# Shaping a minibinder against a bacterial HEAT repeat protein

The target is a bacterial HEAT repeat domain-containing protein, or possibly one domain of it.

Target sequence: MNEKRFSRLKETLKTGGLNEKLSALEELKEEDSAKVNNLLLTLLSSESWTLRNRVCEILAERGEKLGDRLINILNTGVWYSRAAAARTLGLIGKISYIPELLKYKDDSNEVVREEVRNAIKNIVEKDGFNRIQEEFDLDTQEMVREIAGIEYEY

Starting binder, 69 residues: MSEGDELFESLVKFYKDDVSYHVGEKAKKSGNVDEAFIKRVAKQIVRQLSGYPLSEEQKAEVVRAVLSN

In silico complex, binder last:
């Protein structure tokens, strides 16, 4: 998109009401570029759960290329940004995210803890527990098994 | 105004917008906003509030303010 359109969307996200912000997100979704993705990542700090959740979905469609940026937010953000980063990593669904997510499986913040545990479940559902067994040690496997509710088969 | 009052007013403002959006979407999709749906929205507010360092009394006050007109 041209700079005039991008600047308008940025202003809408700053000053608009929730419906206007959500409409601006749908326009930003059209472009998968560094400048748009940088803006989307800043919106994970929105206090609106509706806006954050929609941004998580859009970022997840970008795939794993934003994974390191999301891991940085998971490690350093305010609690609602950390929760949203965990949610997004779970929607992307890469098993390589498991070690970072496990750091926060017992986070003191209830929302972060819940989103991290759900993200691990989503990764297991997408990639299968066999992939977890191939990539990770037994301690990690046991933590993932417990979180994902995987029963031991005889 | 104290910092606690500013947090309260900010949360009420943001969550009123979130609630208004979801009520509007429910009304568009089903033509009706029933008590069960409002109860689910209230649970979502409580879930989001659990992320903040708030007392149970403060959380109850936010929920009442967000769901009142």
């Amino acid at each position: 998109m041209n700079e005039k359109r991008f600047s308008r969307l940025k202003e809408t996200l700053k000053t608009g009401g929730l419906n206007e912000k959500l409409s601006a997100l749908e326009e930003l979704k059209e472009e998968d570029s560094a400048k748009v993705n940088n803006l989307l990542l800043t919106l994970l700090s929105s206090e609106s759960w509706t806006l954050r959740n929609r941004v998580c979905e859009i970022l997840a469609e970008r795939g794993e290329k934003l994974g390191d940026r999301l891991i940085n937010i998971l490690n350093t953000g305010v609690w609602y940004s950390r929760a949203a980063a965990a949610r997004t990593l779970g929607l992307i669904g890469k098993i390589s995210y498991i070690p970072e997510l496990l750091k926060y499986k017992d986070d003191s913040n209830e929302v972060v803890r819940e989103e991290v545990r759900n993200a691990i479940k989503n990764i297991v559902e997408k990639d299968g527990f066999n992939r977890i067994q191939e990539e990770f040690d037994l301690d990690t496997q046991e933590m993932v098994r417990e979180i994902a509710g995987i029963e031991y088969e005889y | 105004m104290s910092e606690g009052d500013e947090l309260f007013e900010s949360l009420v403002k943001f969550y009123k917008d979130d609630v208004s959006y979801h009520v509007g979407e429910k009304a568009k999709k089903s033509g009706n906003v029933d008590e069960a749906f409002i109860k689910r929205v209230a649970k979502q507010i409580v879930r989001q509030l659990s992320g903040y360092p708030l007392s149970e009394e403060q959380k109850a006050e936010v929920v009442r303010a967000v769901l009142s007109n």

The target's site includes a patch formed by Leu18, Asn19 and Leu22, a stretch from Glu47 to Arg52 containing Trp49, the aromatic pair Trp79 and Tyr80, and an acidic region from Asn109 to Glu115. The binder faces it with its first two helices and the loop after the second.

All structures and binding outcomes here are predictions, with no experiments behind them. Each step alters the binder and is compared with the baseline, the best design so far.

## Step 1

Could glutamate in place of Asp5 give the binder a tighter hold on the target?

No, the predicted hold stays similar. Neither side chain at this first-helix position makes steady contact with the target, and the charge is unchanged. The starting design remains the baseline.

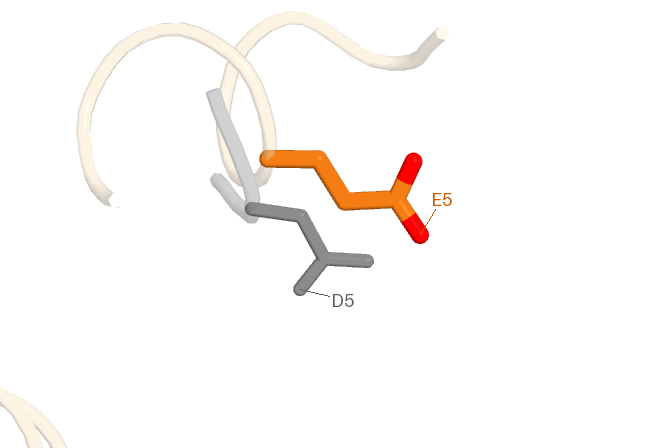
Glutamate in place of Asp5, with the old side chain gray and the new one orange; target residues, blue in close-ups, are too distant to appear. The close-ups each come from a single predicted structure, whose polar contacts are dashed; the text counts only contacts that most of the models share.

## Step 2

Is it true that glutamate in place of Asp18, glutamine in place of Tyr21, threonine in place of His22 and serine in place of Tyr52 would together leave binding unaffected?

No, predicted binding drops. Glu18 and Gln21 keep their predecessors' partners, but Thr22 hydrogen-bonds to the target's Trp49 instead of Thr50. In the loop, little Ser52 loses the tyrosine's packing against the target's Trp79 and Tyr80. The binder's Arg47 also trades salt bridges with Glu114 and Glu115 for one with Glu110. No single replacement can be blamed, and none is kept.

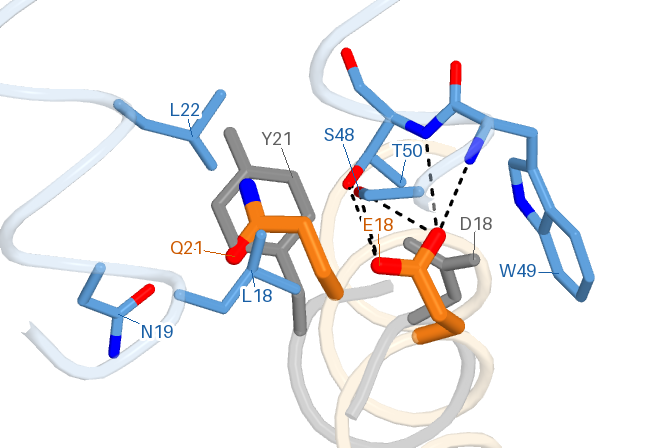
Glutamate in place of Asp18 and glutamine in place of Tyr21, with the target's Leu18, Asn19, Leu22, Ser48, Trp49 and Thr50.

## Step 3

What does arginine in place of Gln48 do to the strength of the complex?

It weakens the modelled complex greatly. From the second helix, Gln48 lies against the target's Trp49 and hydrogen-bonds to its Arg52. Arginine still touches Trp49 and reaches Trp79, but puts a positive charge beside Arg52. Trading a hydrogen bond for repulsion is the likely cost, so glutamine stays.

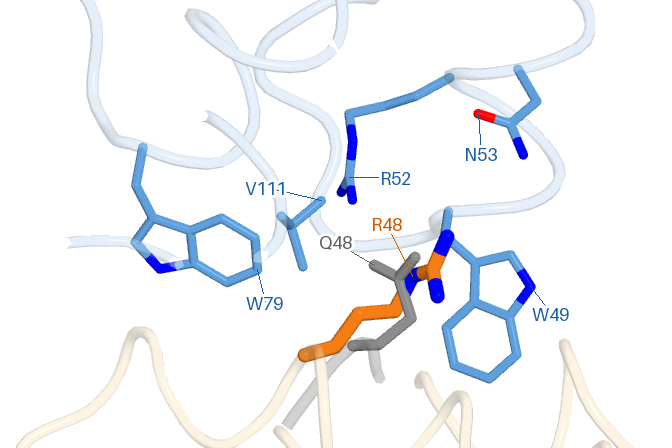
Arginine in place of Gln48, with the target's Trp49, Arg52, Asn53, Trp79 and Val111.

## Step 4

Would glutamate in place of Gln44 tighten or loosen the grip on the target?

It is predicted to tighten it. These similarly shaped side chains both rest against the target's Trp49 from the second helix, so the main difference is a negative charge. No salt bridge appears, and the binder's Ser10 actually loses its hydrogen bond to Glu47, leaving the gain unexplained by the contacts. Glu44 joins the baseline.

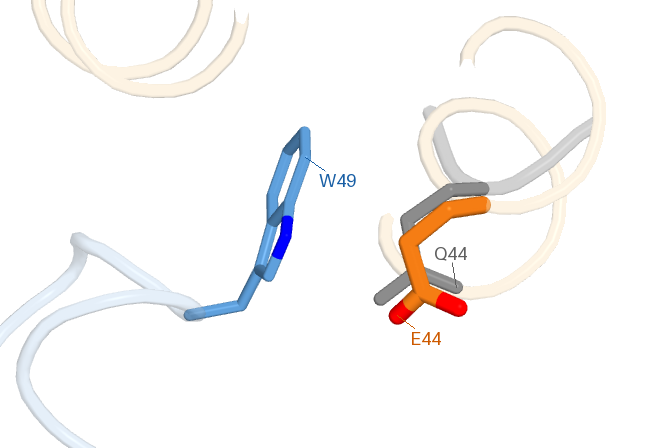
Glutamate in place of Gln44, with the target's Trp49.

## Step 5

Is binding to the target worse or better with phenylalanine in place of Tyr52?

Neither; predicted binding is about the same. In the current baseline this loop tyrosine leans on the target's Trp79, while phenylalanine touches both Trp79 and Tyr80. The ring evidently serves as well without its hydroxyl. The baseline keeps tyrosine.

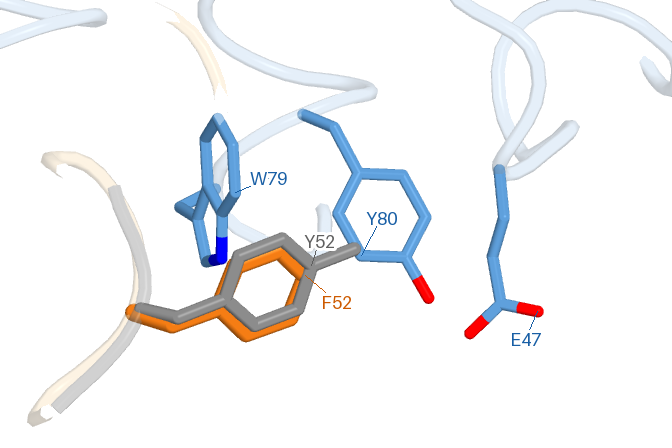
Phenylalanine in place of Tyr52, with the target's Glu47, Trp79 and Tyr80.

## Step 6

Could lysine in place of Glu6 give the binder a tighter hold?

No, the computed hold stays similar. The charge reverses, but neither residue engages the target steadily from this early part of the first helix. The baseline is unchanged.

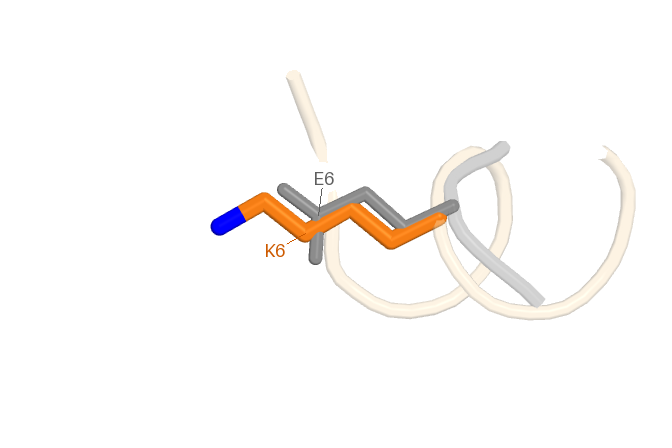
Lysine in place of Glu6, with no target residue near enough to draw.

## Step 7

Is it true that glutamate in place of Asp18, phenylalanine in place of both Tyr21 and His22, and isoleucine in place of Tyr52 would leave binding unaffected?

No, predicted binding falls sharply, and the binder can no longer be placed reliably on the target. Phenylalanine cannot make His22's hydrogen bond to the target's Thr50, and isoleucine has no ring to offer Trp79. Those losses may contribute, but the replacements cannot be separated, and all are dropped.

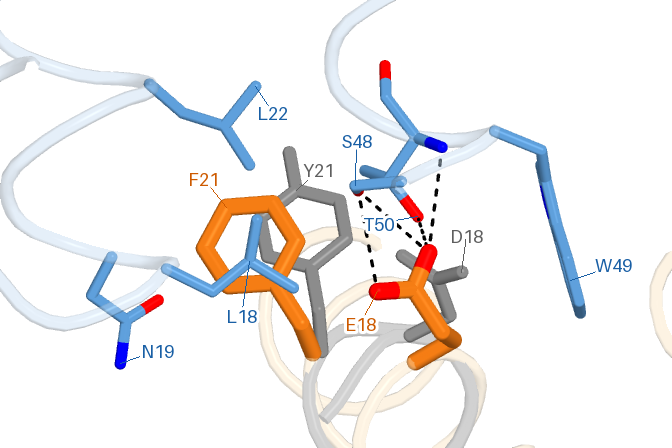
Glutamate in place of Asp18 and phenylalanine in place of Tyr21, with the target's Leu18, Asn19, Leu22, Ser48, Trp49 and Thr50.

## Step 8

What does alanine in place of Ser50 do to the strength of the complex?

Nothing notable, by prediction. Near the end of the second helix, serine only grazes the target's Glu110 and Val111. Alanine settles against Glu110 with no clear benefit, suggesting that the hydroxyl is dispensable. Serine stays.

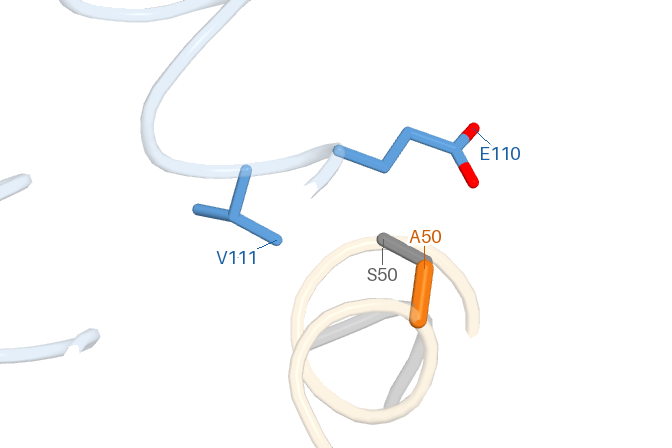
Alanine in place of Ser50, with the target's Glu110 and Val111.

## Step 9

Would leucine in place of Ser50 tighten or loosen the grip?

Neither, likely: the modelled grip is similar. Leucine also rests on the target's Glu110. There seems to be room for bulk, but a charged neighbor offers a greasy side chain little reward. Serine stays again.

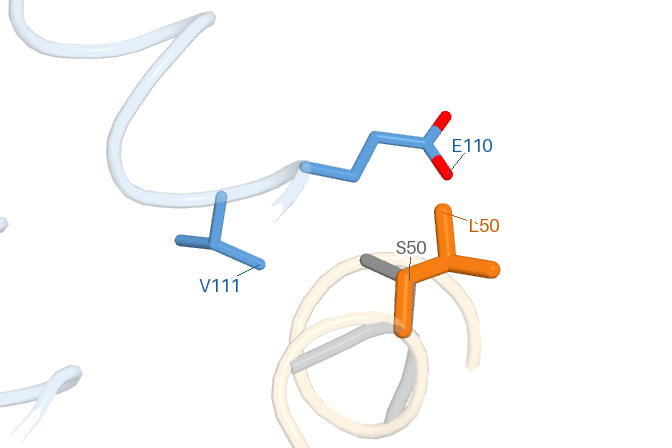
Leucine in place of Ser50, with the target's Glu110 and Val111.

## Step 10

Is binding worse or better with glutamate in place of Asp18 alone?

It is predicted to be worse. From the first helix, Asp18 hydrogen-bonds to the target's Ser48 and Thr50 and to the backbone of Trp49. Glutamate keeps the bonds to Ser48 and Thr50 but loses the backbone bond, and the binder's Asp17 slips off Leu18. The extra methylene probably fits this polar spot less well, which may also have contributed in steps 2 and 7. Aspartate is retained.

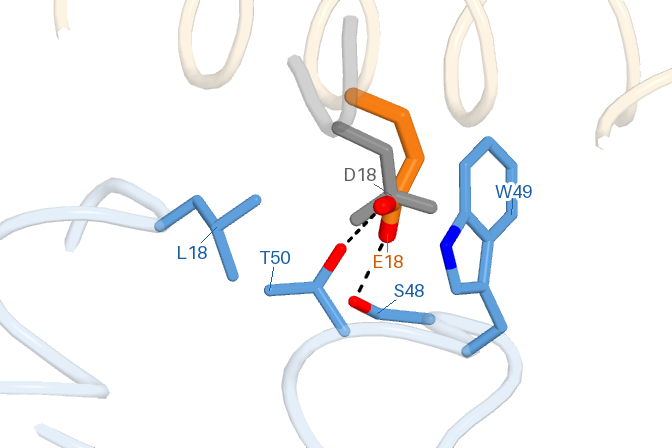
Glutamate in place of Asp18, with the target's Leu18, Ser48, Trp49 and Thr50.

## Step 11

Could phenylalanine in place of Gly51 give the binder a tighter hold?

No, the predicted hold is far looser, with no dependable binding arrangement. Gly51 ends the second helix, where its backbone hydrogen-bonds to the target's Trp79 and Asn109. Having no side chain probably permits that close approach, which a bulky ring would obstruct. Glycine stays.

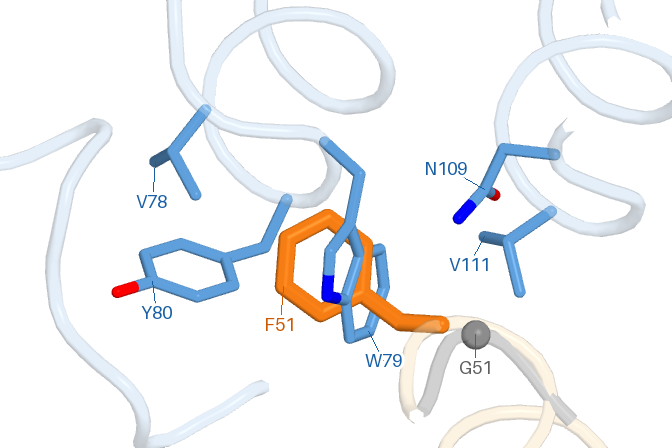
Phenylalanine in place of Gly51, laid onto the baseline's pose, with the target's Val78, Trp79, Tyr80, Asn109 and Val111.

## Step 12

Is it true that tyrosine in place of Val19 would leave binding unaffected?

Yes, predicted binding is essentially unaffected. This first-helix valine merely brushes the target's Trp49, and tyrosine finds no steady partner despite its size. The baseline stands.

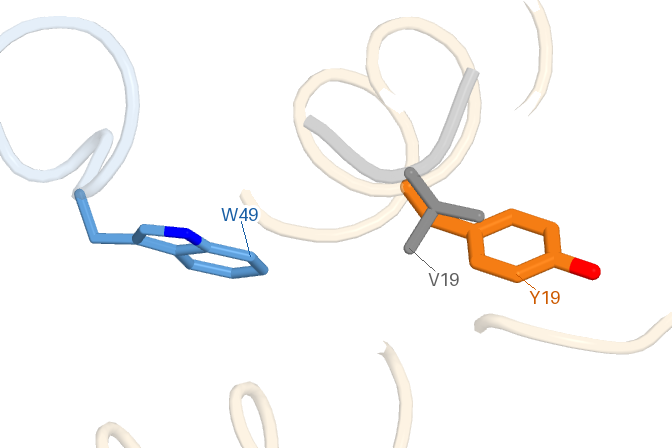
Tyrosine in place of Val19, with the target's Trp49.

## Step 13

What does serine in place of Tyr21 do to the strength of the complex?

It weakens the modelled complex. Tyrosine reaches from the first helix across the target's Leu18, Leu22 and Thr50. Serine keeps only Leu18 and adds a hydrogen bond to Asn19, which apparently cannot compensate for uncovering a largely nonpolar patch. Tyrosine is retained.

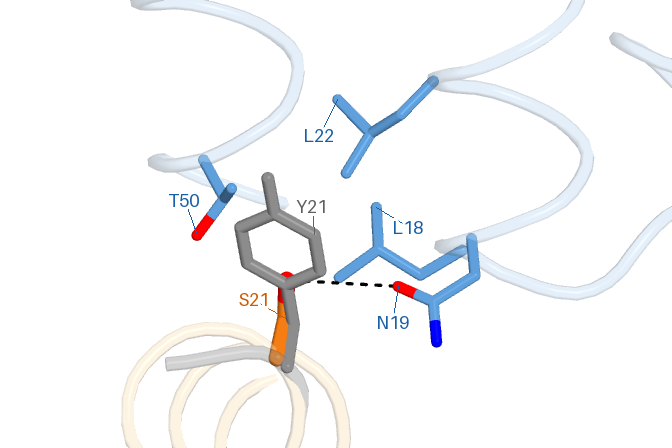
Serine in place of Tyr21, with the target's Leu18, Asn19, Leu22 and Thr50.

## Step 14

Would tyrosine in place of Asp17 tighten or loosen the grip?

It is predicted to loosen it. Aspartate, in the first helix, sits against the target's Leu18, whereas tyrosine hardly reaches it. A ring might seem a good partner for leucine, but the geometry here appears not to suit it. Aspartate stays.

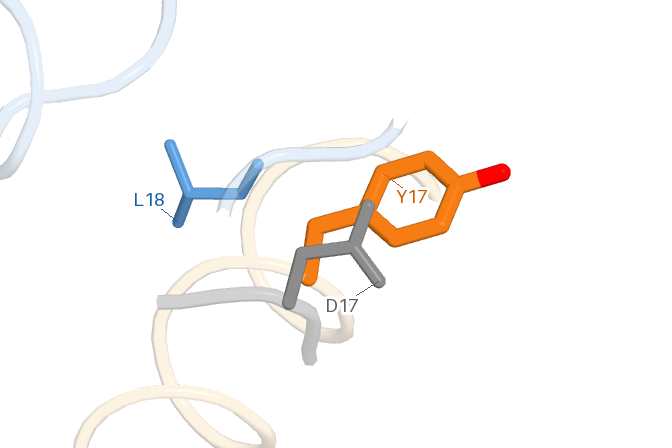
Tyrosine in place of Asp17, with the target's Leu18.

## Step 15

Is binding worse or better with threonine in place of Phe14?

Better, in the prediction. Phenylalanine lies against the target's Glu47, while threonine touches both Glu47 and Ser48. Nearby in the first helix, the binder's Ser10 regains its hydrogen bond to Glu47. A compact polar side chain plausibly suits this polar loop better than a large hydrophobic ring. Thr14 joins Glu44 in the baseline.

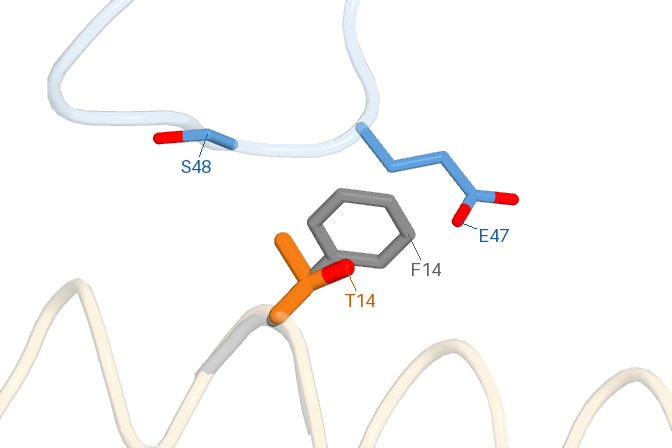
Threonine in place of Phe14, with the target's Glu47 and Ser48.

## Step 16

Could glutamate in place of Thr14, arginine in place of Ser20, proline in place of Tyr52 and asparagine in place of Pro53 give a tighter hold?

No, the computed hold is much looser. Glu14 brings a negative charge close to the target's Glu47. Pro52 keeps contact with Trp79 but loses Tyr80, and the binder's Gly51 loses its backbone bond to Trp79. Positions 20 and 53 have no steady partner before or after. Repulsion and a disturbed loop are both plausible causes, though neither is isolated. The set is discarded.

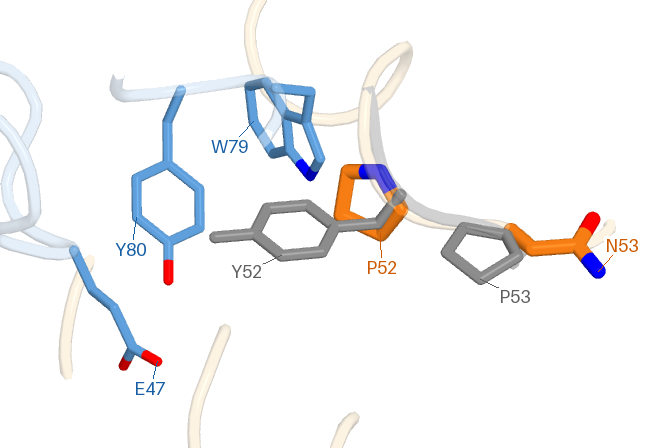
Proline in place of Tyr52 and asparagine in place of Pro53, with the target's Glu47, Trp79 and Tyr80.

## Step 17

Is it true that arginine in place of Lys39 would leave binding unaffected?

Yes, essentially unaffected in the model. This second-helix position keeps its positive charge, and neither side chain makes lasting contact with the target. Lysine stays.

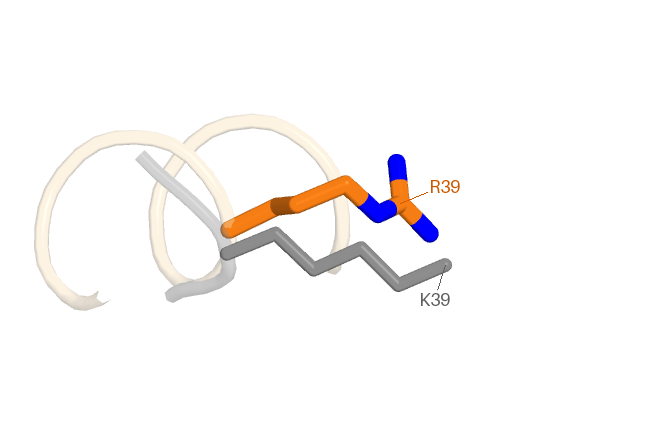
Arginine in place of Lys39, with no target residue near enough to draw.

## Step 18

What does glutamate in place of Asp17 do to the strength of the complex?

Nothing notable is predicted. The longer side chain still lies against the target's Leu18 and now hydrogen-bonds to its backbone. An added bond need not bring a net gain, perhaps because it displaces bonds to water. The baseline is unchanged.

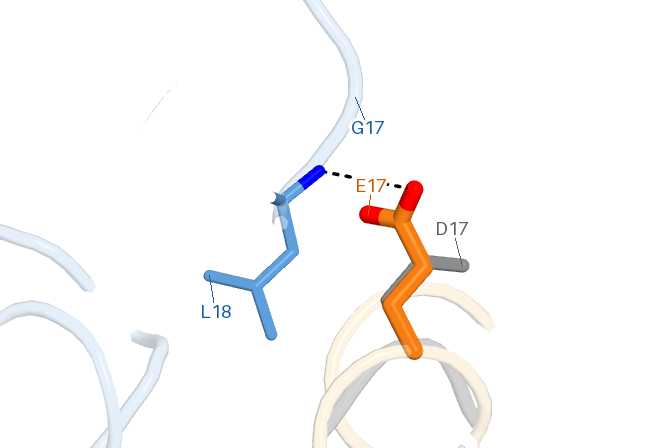
Glutamate in place of Asp17, with the target's Gly17 and Leu18.

## Step 19

Would lysine in place of Glu6, glutamate in place of Asp17, valine in place of Ile45 and phenylalanine in place of Leu67 together tighten or loosen the grip?

They are predicted to tighten it. Glu17 again bonds to the backbone of the target's Leu18, and the smaller Val45 preserves the second helix's contact with Trp49. Neither Lys6 nor Phe67, in the third helix, engages the target steadily. Lys6 and Glu17 each made little difference alone, so the gain may come from Val45, Phe67 or the combination; the contacts do not settle it. All four are carried forward.

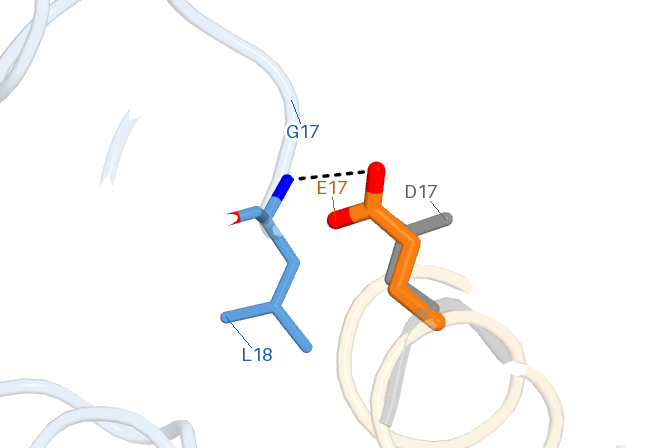
Glutamate in place of Asp17, with the target's Gly17 and Leu18.

## The resulting design

The best design is that of step 19, carrying Lys6, Thr14, Glu17, Glu44, Val45 and Phe67. It is predicted to bind far better than the starting design, and its interface is modelled with confidence.

Final sequence: MSEGDKLFESLVKTYKEDVSYHVGEKAKKSGNVDEAFIKRVAKEVVRQLSGYPLSEEQKAEVVRAVFSN

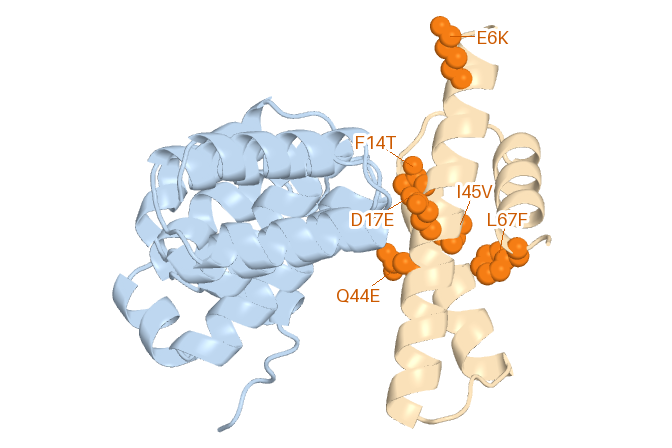
The whole final complex, with the target pale blue, the binder pale orange and side chains that differ from the start as orange spheres.

## What this target wants from a binder

The predictions favor surrounding the target's Trp49 with the binder's Tyr15, Asp18, His22, Glu44, Val45 and Gln48. Position 18 does best with the short aspartate, bonding to Ser48, Thr50 and the adjoining backbone. Position 48 favors a neutral hydrogen-bonding partner for Arg52, and position 44 prefers glutamate to glutamine.

On one flank, they favor a large side chain such as Tyr21 over the target's Leu18 and Leu22, either acidic residue at position 17, and compact, polar Thr14 beside Glu47. On the other, they favor glycine at 51 and accept tyrosine or phenylalanine at 52 against Trp79 and Tyr80. The binder's Arg47 pairs with Glu114 and Glu115, though it was never replaced to test its worth. Positions 5, 6, 19, 39 and 50 tolerate the replacements tried.

The predictions disfavor positive charge beside the target's Arg52, bulk at binder position 51, a longer acid at 18, serine at 21 and tyrosine at 17. Negative charge beside Glu47 and a non-aromatic residue at 52 also look risky, though both appear only alongside other replacements.